Scientist: This site on the HTH LytTR-type domain-containing protein from Bacteroidales mixes hydrophobic side chains with arginines and acids. How does a minibinder cover the former without stranding the charges?

The target is: MRIALNANRIIRVFDSEDLIMVTVDVAKNNTCKVVIAGGREFSVHCSVSKLVERLEPQMGGRFFRITRDTCINIDYVHELSTDGELRLFDRSVNKLLPKLLILSRARILSLVDLLTKE

The starting binder is: SDEDFEDELDGGGGRLSVAELLRLMVKQARRKLRRIRRRARSPEDYRRRARRLIEAFRRVLRGQEEPFRRFMEFLNQ

Predicted complex (target, then binder):
Amino acid sequence: MRIALNANRIIRVFDSEDLIMVTVDVAKNNTCKVVIAGGREFSVHCSVSKLVERLEPQMGGRFFRITRDTCINIDYVHELSTDGELRLFDRSVNKLLPKLLILSRARILSLVDLLTKE
Amino acid sequence: SDEDFEDELDGGGGRLSVAELLRLMVKQARRKLRRIRRRARSPEDYRRRARRLIEAFRRVLRGQEEPFRRFMEFLNQ
């Protein structure tokens, strides 16, 4: 499914399967960083919750909120360590992304449930 | 809403121990295996689906031999 987002007066177009994650941009106020397969990133002036609400219907159940600050595409999950460290893999450039940390037991179990569906 | 999500985020004050996480995963695997047994069309169908489930848990555990071995030990108790 093709997605179009208005990002700072620029319309960003990408396929939903290429969306890797949305996370807080710590360098900018009220801004999300959107990470796309192929090493592409851009910013959106929006809260994480609002952007996730906009995107989730187009992701077909593949979008999973791991923390208040970050939502991921589960199709990019490479590994989940036993202490809650999560690594995503961008297969289009053959790279592991920086590790993410899930602190909530309930969120870890929900992610495991989702990753182990038949 | 963010308020509902905050309740889930406050579920643990520290990192899970390896043993605690593995026990939770085993509980989840047993629940899923019971569901497969109820729905399987034959003993072969059950074995095929159960194998796929175990493989999914192996992938979740980063392919690490020791955590997966412990998972299997707990599951088979």

Colleague: Its helices lie against the target's last helix, while its N-terminal loop reaches toward the arginines. Every structure and outcome we discuss is computed, not measured.

Scientist: Each candidate edits the template, the best binder so far. What about E6G, removing a loop glutamate's salt bridge to target Arg68?

Colleague: Predicted binding is essentially unchanged, so the template stays. Gly6 has no steady contact, suggesting that this bridge contributes little.

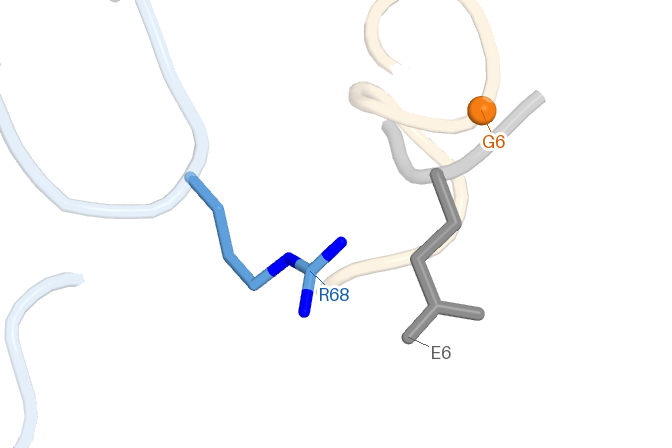
E6G near target Arg68, with the old side chain gray, the new one orange and the target blue. Dashes in these pictures mark polar contacts in a single prediction; the description keeps to bonds found in a majority of the models.

Scientist: And L9E with F57W? Leu9 rests on target Thr67 and Arg68; Phe57, in helix 2, on target Val112 and Thr116.

Colleague: The pair is predicted to weaken binding and is dropped. Trp57 keeps the same partners, while Glu9 shifts to target Leu103. Charge beside a leucine or the bulkier ring could be responsible.

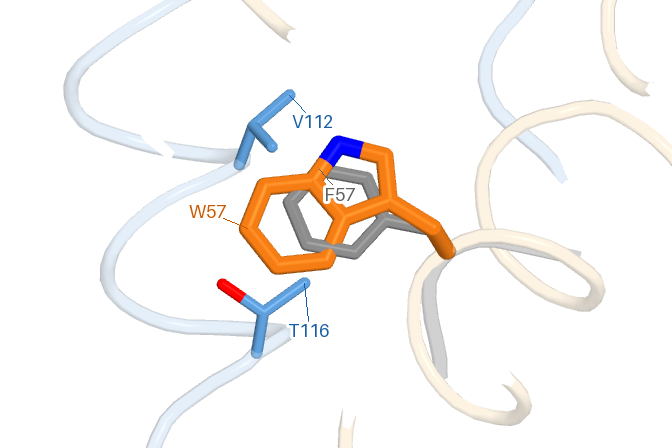
F57W with target Val112 and Thr116.

Scientist: Take G13P, S17E and Q28L. Gly13 has no steady contact, and Ser17 grazes target Thr82. Gln28, in helix 1, hydrogen-bonds to the backbone of target Leu109 and Asp113.

Colleague: The modelled interaction gets stronger, and this becomes the template. Leu28 lies against target Val112 and Asp113, and binder Leu21 gains target Ile108; Pro13 and Glu17 make no steady contact. Better hydrophobic cover or a stiffer loop may help, but the edits share the credit.

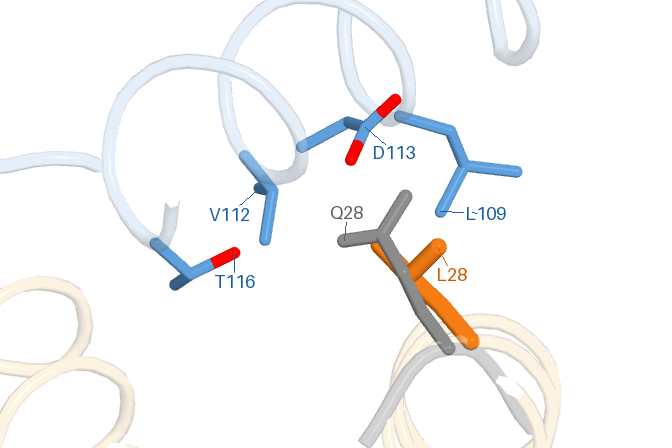
Q28L with target Leu109, Val112, Asp113 and Thr116.

Scientist: What does R70L do? Arg70, in helix 3, has no lasting target contact.

Colleague: It is expected to reduce affinity sharply and is rejected. Leu70 makes no contact either, yet the binder sits differently. The contacts don't explain why.

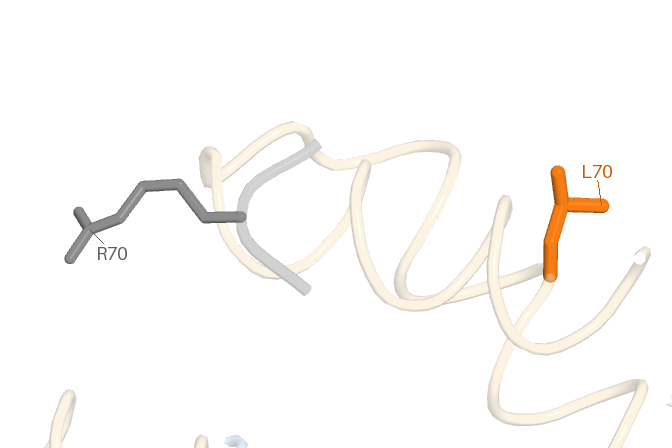
R70L, with the old binder overlaid on the new pose.

Scientist: Consider L24F, K32L and R62K. Leu24 touches target Arg105 and Leu109, Lys32 forms a salt bridge with target Asp113, and Arg62 hydrogen-bonds to the backbone of target His78.

Colleague: They are predicted to impair binding severely, so the template stands. No reliable placement emerges. Leucine cannot pair with the aspartate, which is one possible cause.

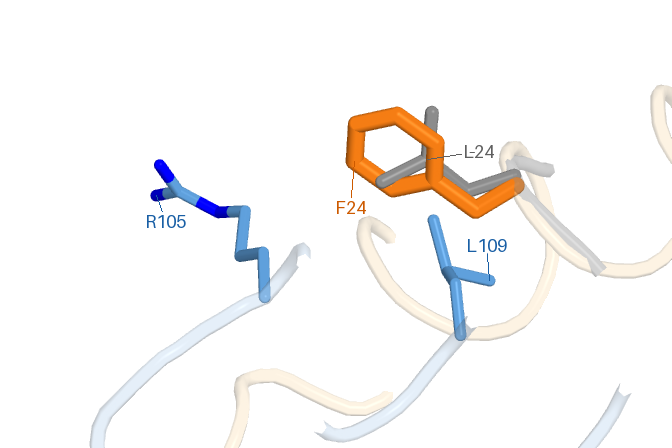
L24F overlaid on the earlier pose, with target Arg105 and Leu109.

Scientist: How about R62K alongside D7L and L61T? Asp7 leans on target Thr67, and Leu61 brushes target Thr82.

Colleague: The modelled interaction gets much weaker, with no dependable pose, and we keep the template. R62K appears in both of these candidates, making it suspect, but it is never isolated.

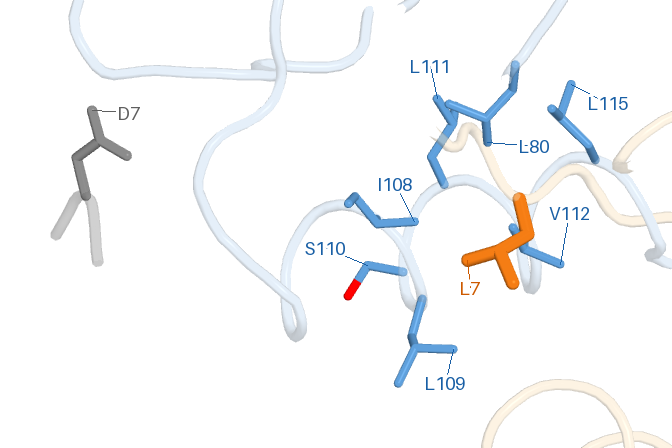
D7L overlaid on the earlier pose, with target residues including Leu80, Ile108 and Val112.

Scientist: And R30K, at a helix 1 position without steady target contact?

Colleague: Expected affinity holds level, and the edit is left out. Lys30 also stays off the target and preserves the charge, which probably explains the tolerance.

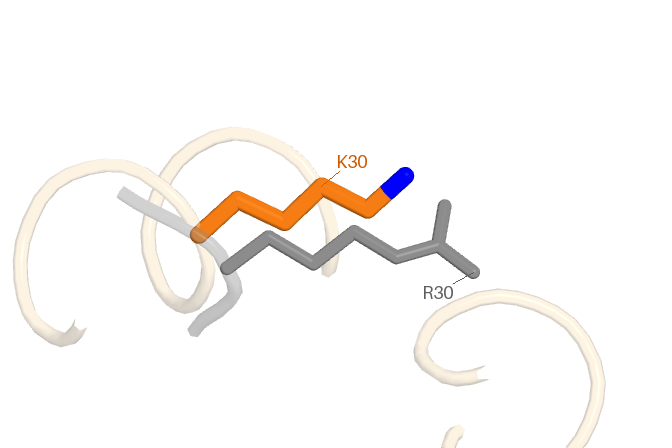
Close-up of R30K.

Scientist: What of D2E, E20R and A56E? Asp2 hydrogen-bonds to target Ser49 and pairs with target Arg65. Glu20 pairs with target Arg105, and Ala56 sits against target Thr116.

Colleague: These are predicted to weaken binding greatly and are discarded. The pose is uncertain. Arg20 could repel its former partner, and Glu56 could crowd a close contact.

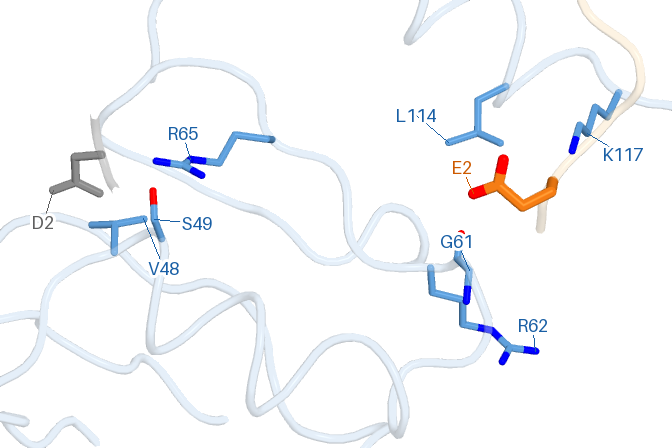
D2E overlaid on the earlier pose, with target residues including Val48, Ser49 and Arg65.

Scientist: Suppose we take F5L, F57V and V60A. Phe5 contacts target Arg65, Thr67, Arg68 and Arg107. Phe57 covers target Val112 and Thr116, and Val60 meets target Leu80 and Leu115.

Colleague: Expect a large drop in affinity; the template stays. The binder has no convincing placement. All three side chains shrink, plausibly leaving hydrophobic surface uncovered.

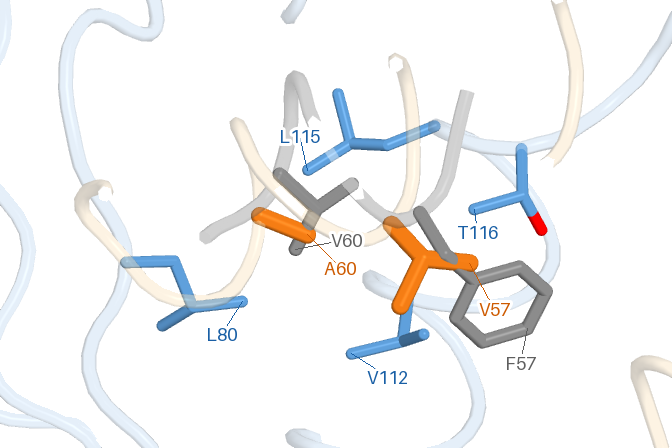
V60A and F57V with target Leu80, Val112, Leu115 and Thr116.

Scientist: What about L9P alone? In this template, Leu9 touches target Leu103.

Colleague: Predicted binding hardly moves, and the edit isn't adopted. Pro9 keeps that contact, so the loop apparently accommodates its ring.

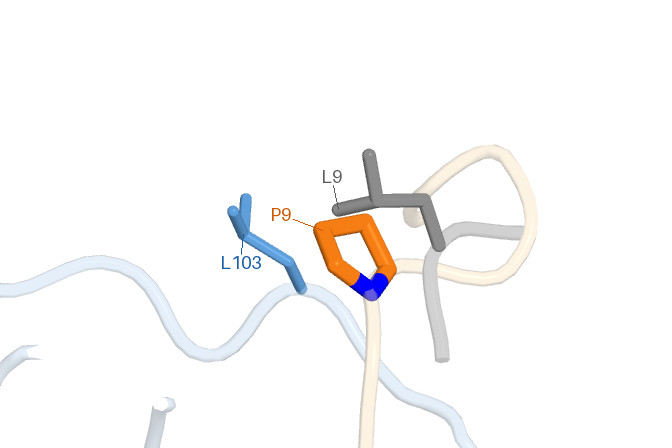
L9P with target Leu103.

Scientist: And D7E with L9M, where the old residues meet target Thr67 and Leu103, respectively?

Colleague: The modelled interaction is about as strong, leaving the template in place. Both new side chains only skim the target, perhaps because this stretch of loop fits loosely.

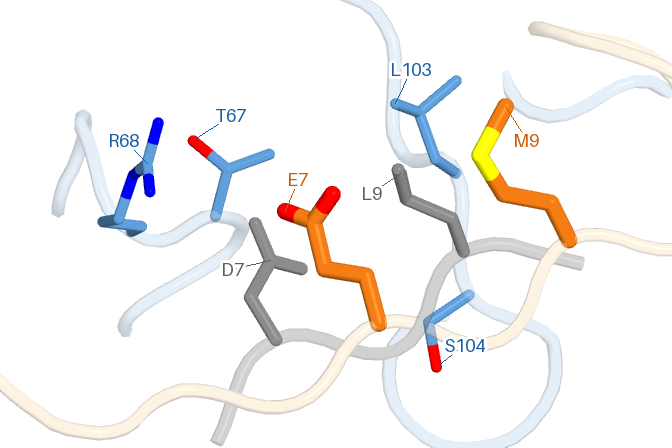
D7E and L9M with target Thr67, Arg68, Leu103 and Ser104.

Scientist: Then S1Q, D10H and L28Y? Ser1's backbone hydrogen-bonds to target Ser49, Asp10 pairs with target Arg105, and Leu28 lies on target Val112 and Asp113.

Colleague: This candidate is predicted to impair binding badly and is set aside. No trustworthy pose appears. Histidine gives up the negative charge, and tyrosine may be too bulky between the helices.

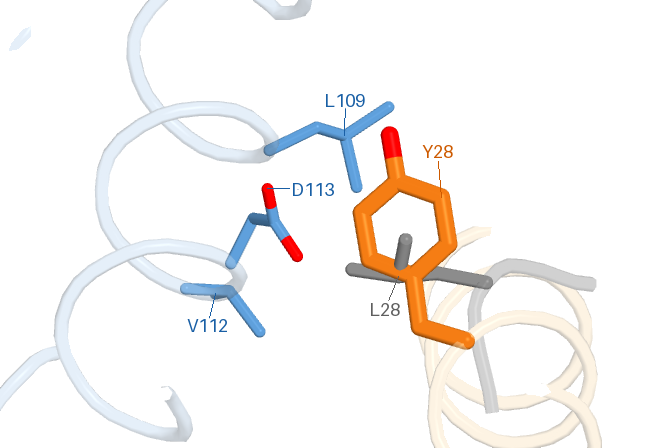
L28Y with target Leu109, Val112 and Asp113.

Scientist: How do F5W, L9Y and A56S fare? Phe5 lies among the target's arginines, Leu9 on target Leu103, and Ala56 on target Thr116.

Colleague: Expected affinity is similar, so nothing carries forward. Trp5 retains target Arg65, Thr67 and Arg68, Ser56 keeps its partner, and Tyr9 loses contact. An aromatic at 5 and a small residue at 56 seem adequate.

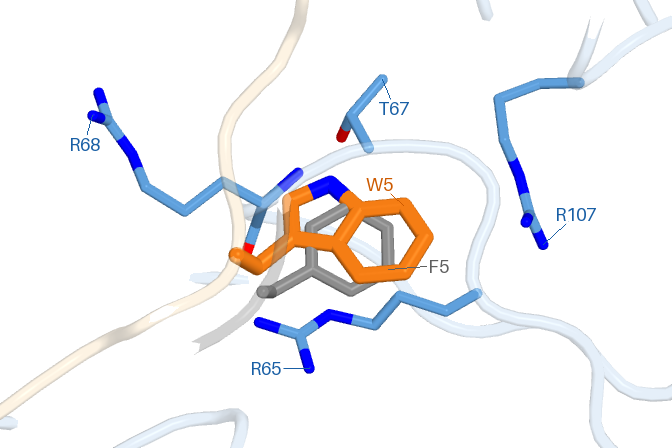
F5W with target Arg65, Thr67, Arg68 and Arg107.

Scientist: What if L9P comes with P67A? Leu9 touches target Leu103, while Pro67, in helix 3, now has no steady contact.

Colleague: The pair is predicted to improve binding and becomes the template. Pro9 has no steady contact, Ala67 grazes target Thr82, and binder Gln64 gains hydrogen bonds to the backbone of target Leu80 and Thr82. Since L9P alone was neutral, P67A seems to matter, at least alongside it, perhaps by letting the neighboring loop settle.

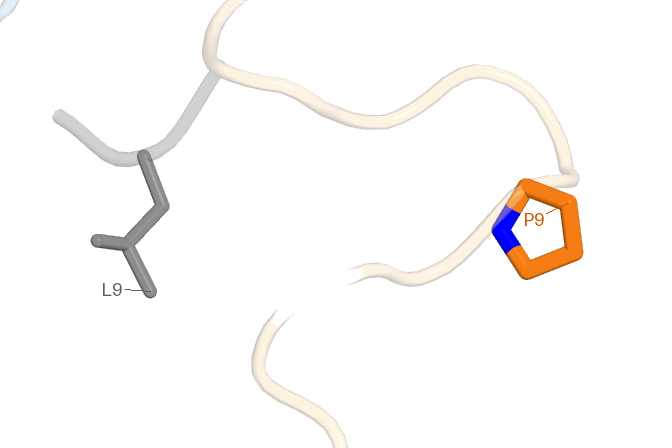
L9P, with the old binder overlaid on the new pose.

Scientist: And V26A? Val26 sits in helix 1 without a lasting target contact.

Colleague: It is expected to enhance affinity, and it joins the template. Ala26 stays off the target, but binder Asp7 gains contacts with target Thr67 and Arg68. The effect looks indirect; alanine favors helices more than valine does.

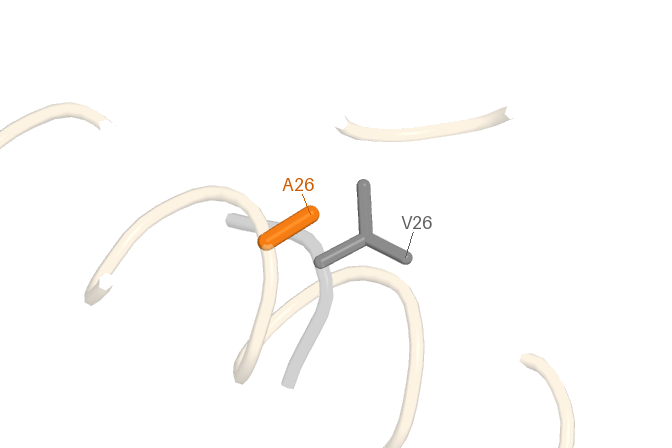
Close-up of V26A.

Scientist: Consider P9A, L53Y and Q64K. Pro9 just reaches target Leu103, Leu53 skims target Thr116, and Gln64 makes those hydrogen bonds to the target backbone.

Colleague: The modelled interaction gets far weaker, so the template is retained. The placement is unreliable. Lysine cannot both donate and accept hydrogen bonds as glutamine does, though Tyr53 might also disturb the binder's packing.

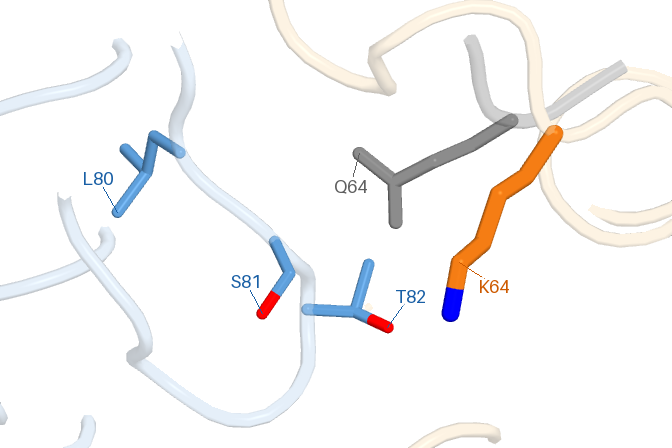
Q64K with target Leu80, Ser81 and Thr82.

Scientist: What about F5D, K32Y and A67F? Phe5 spans target Arg65 through Arg68 and Arg107, Lys32 pairs with target Asp113, and Ala67 brushes target Thr82.

Colleague: They are predicted to weaken binding drastically and are rejected. No credible pose results. Losing the ring, losing the salt bridge or adding bulk at 67 could each contribute.

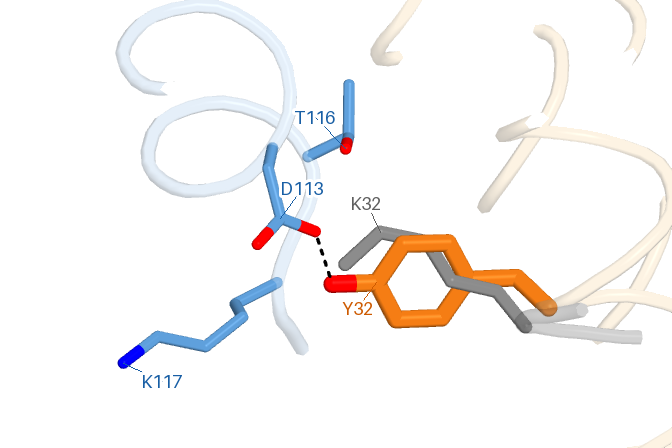
K32Y with target Asp113, Thr116 and Lys117.

Scientist: And G12V with L28Q? Gly12 grazes target Leu103, and Leu28 rests on target Val112 and Asp113.

Colleague: Predicted binding stays about level, as does the template. Val12 also grazes target Leu103, and Gln28 regains its hydrogen bond to the backbone of target Leu109. That bond may offset the lost packing, so leucine alone may not explain the earlier gain.

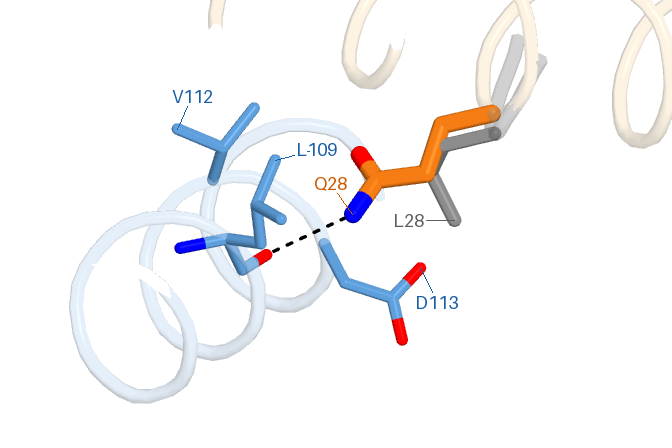
L28Q with target Leu109, Val112 and Asp113.

Scientist: How about E6G with P43E? Neither Glu6 nor Pro43, in helix 2, holds a target contact here.

Colleague: Expected affinity is little changed, and neither is kept. Gly6 lightly touches target Leu103 and Ser104, while Glu43 makes no contact. Both positions seem peripheral.

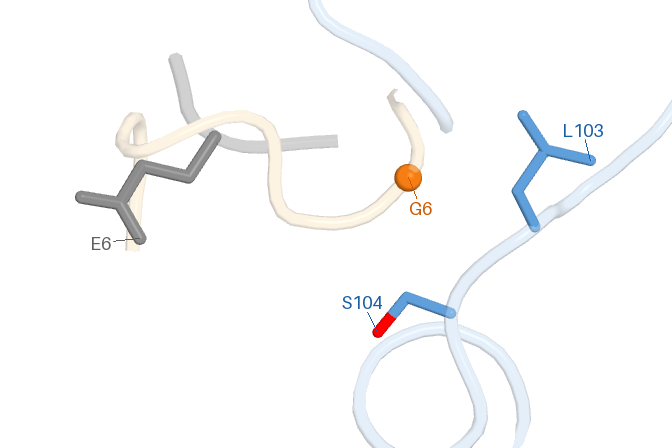
E6G with target Leu103 and Ser104, the old binder overlaid on the new pose.

Scientist: Which design comes out best overall?

Colleague: The one carrying G13P, S17E, Q28L, L9P, P67A and V26A. It is predicted to bind far more strongly than the start, with a confidently modelled interface.

Its sequence is: SDEDFEDEPDGGPGRLEVAELLRLMAKLARRKLRRIRRRARSPEDYRRRARRLIEAFRRVLRGQEEAFRRFMEFLNQ

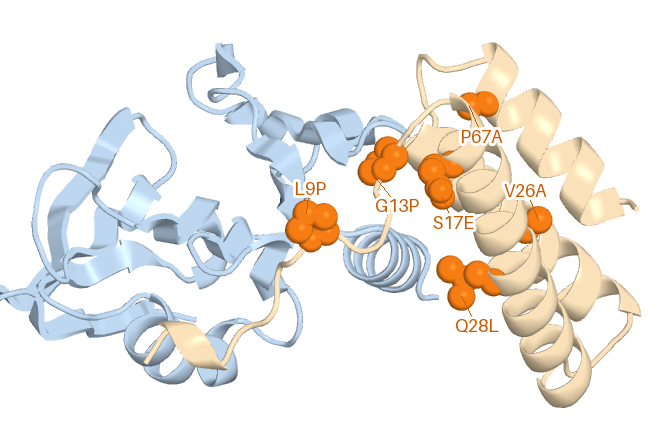
The final complex, with the target pale blue, the binder pale orange and changed side chains as orange spheres.

Scientist: So what does this target want?

Colleague: The predictions favor hydrophobic cover over target Ile108, Leu109, Val112 and Leu115, supplied by binder Leu21, Leu24, Met25, Phe57 and Val60. Leucine or glutamine serves at 28, and a small residue at 56.

Around that patch, they favor complementary charges: binder Asp2 for target Arg65, Glu17 for target Arg105, Lys32 for target Asp113 and Arg49 for target Glu118. An aromatic at binder position 5 lies among the arginines, while binder Asp10, Arg62 and Gln64 hydrogen-bond to the target's backbone. Alanine is favored at binder positions 26 and 67, despite little direct contact.

They argue against shrinking the hydrophobic side chains together, removing or reversing those paired charges, and adding bulk at close contacts, though that evidence comes from combined edits. Binder positions 6 and 9 are fairly forgiving, but lack of contact does not make a position safe to edit: leucine in place of Arg70 is strongly disfavored.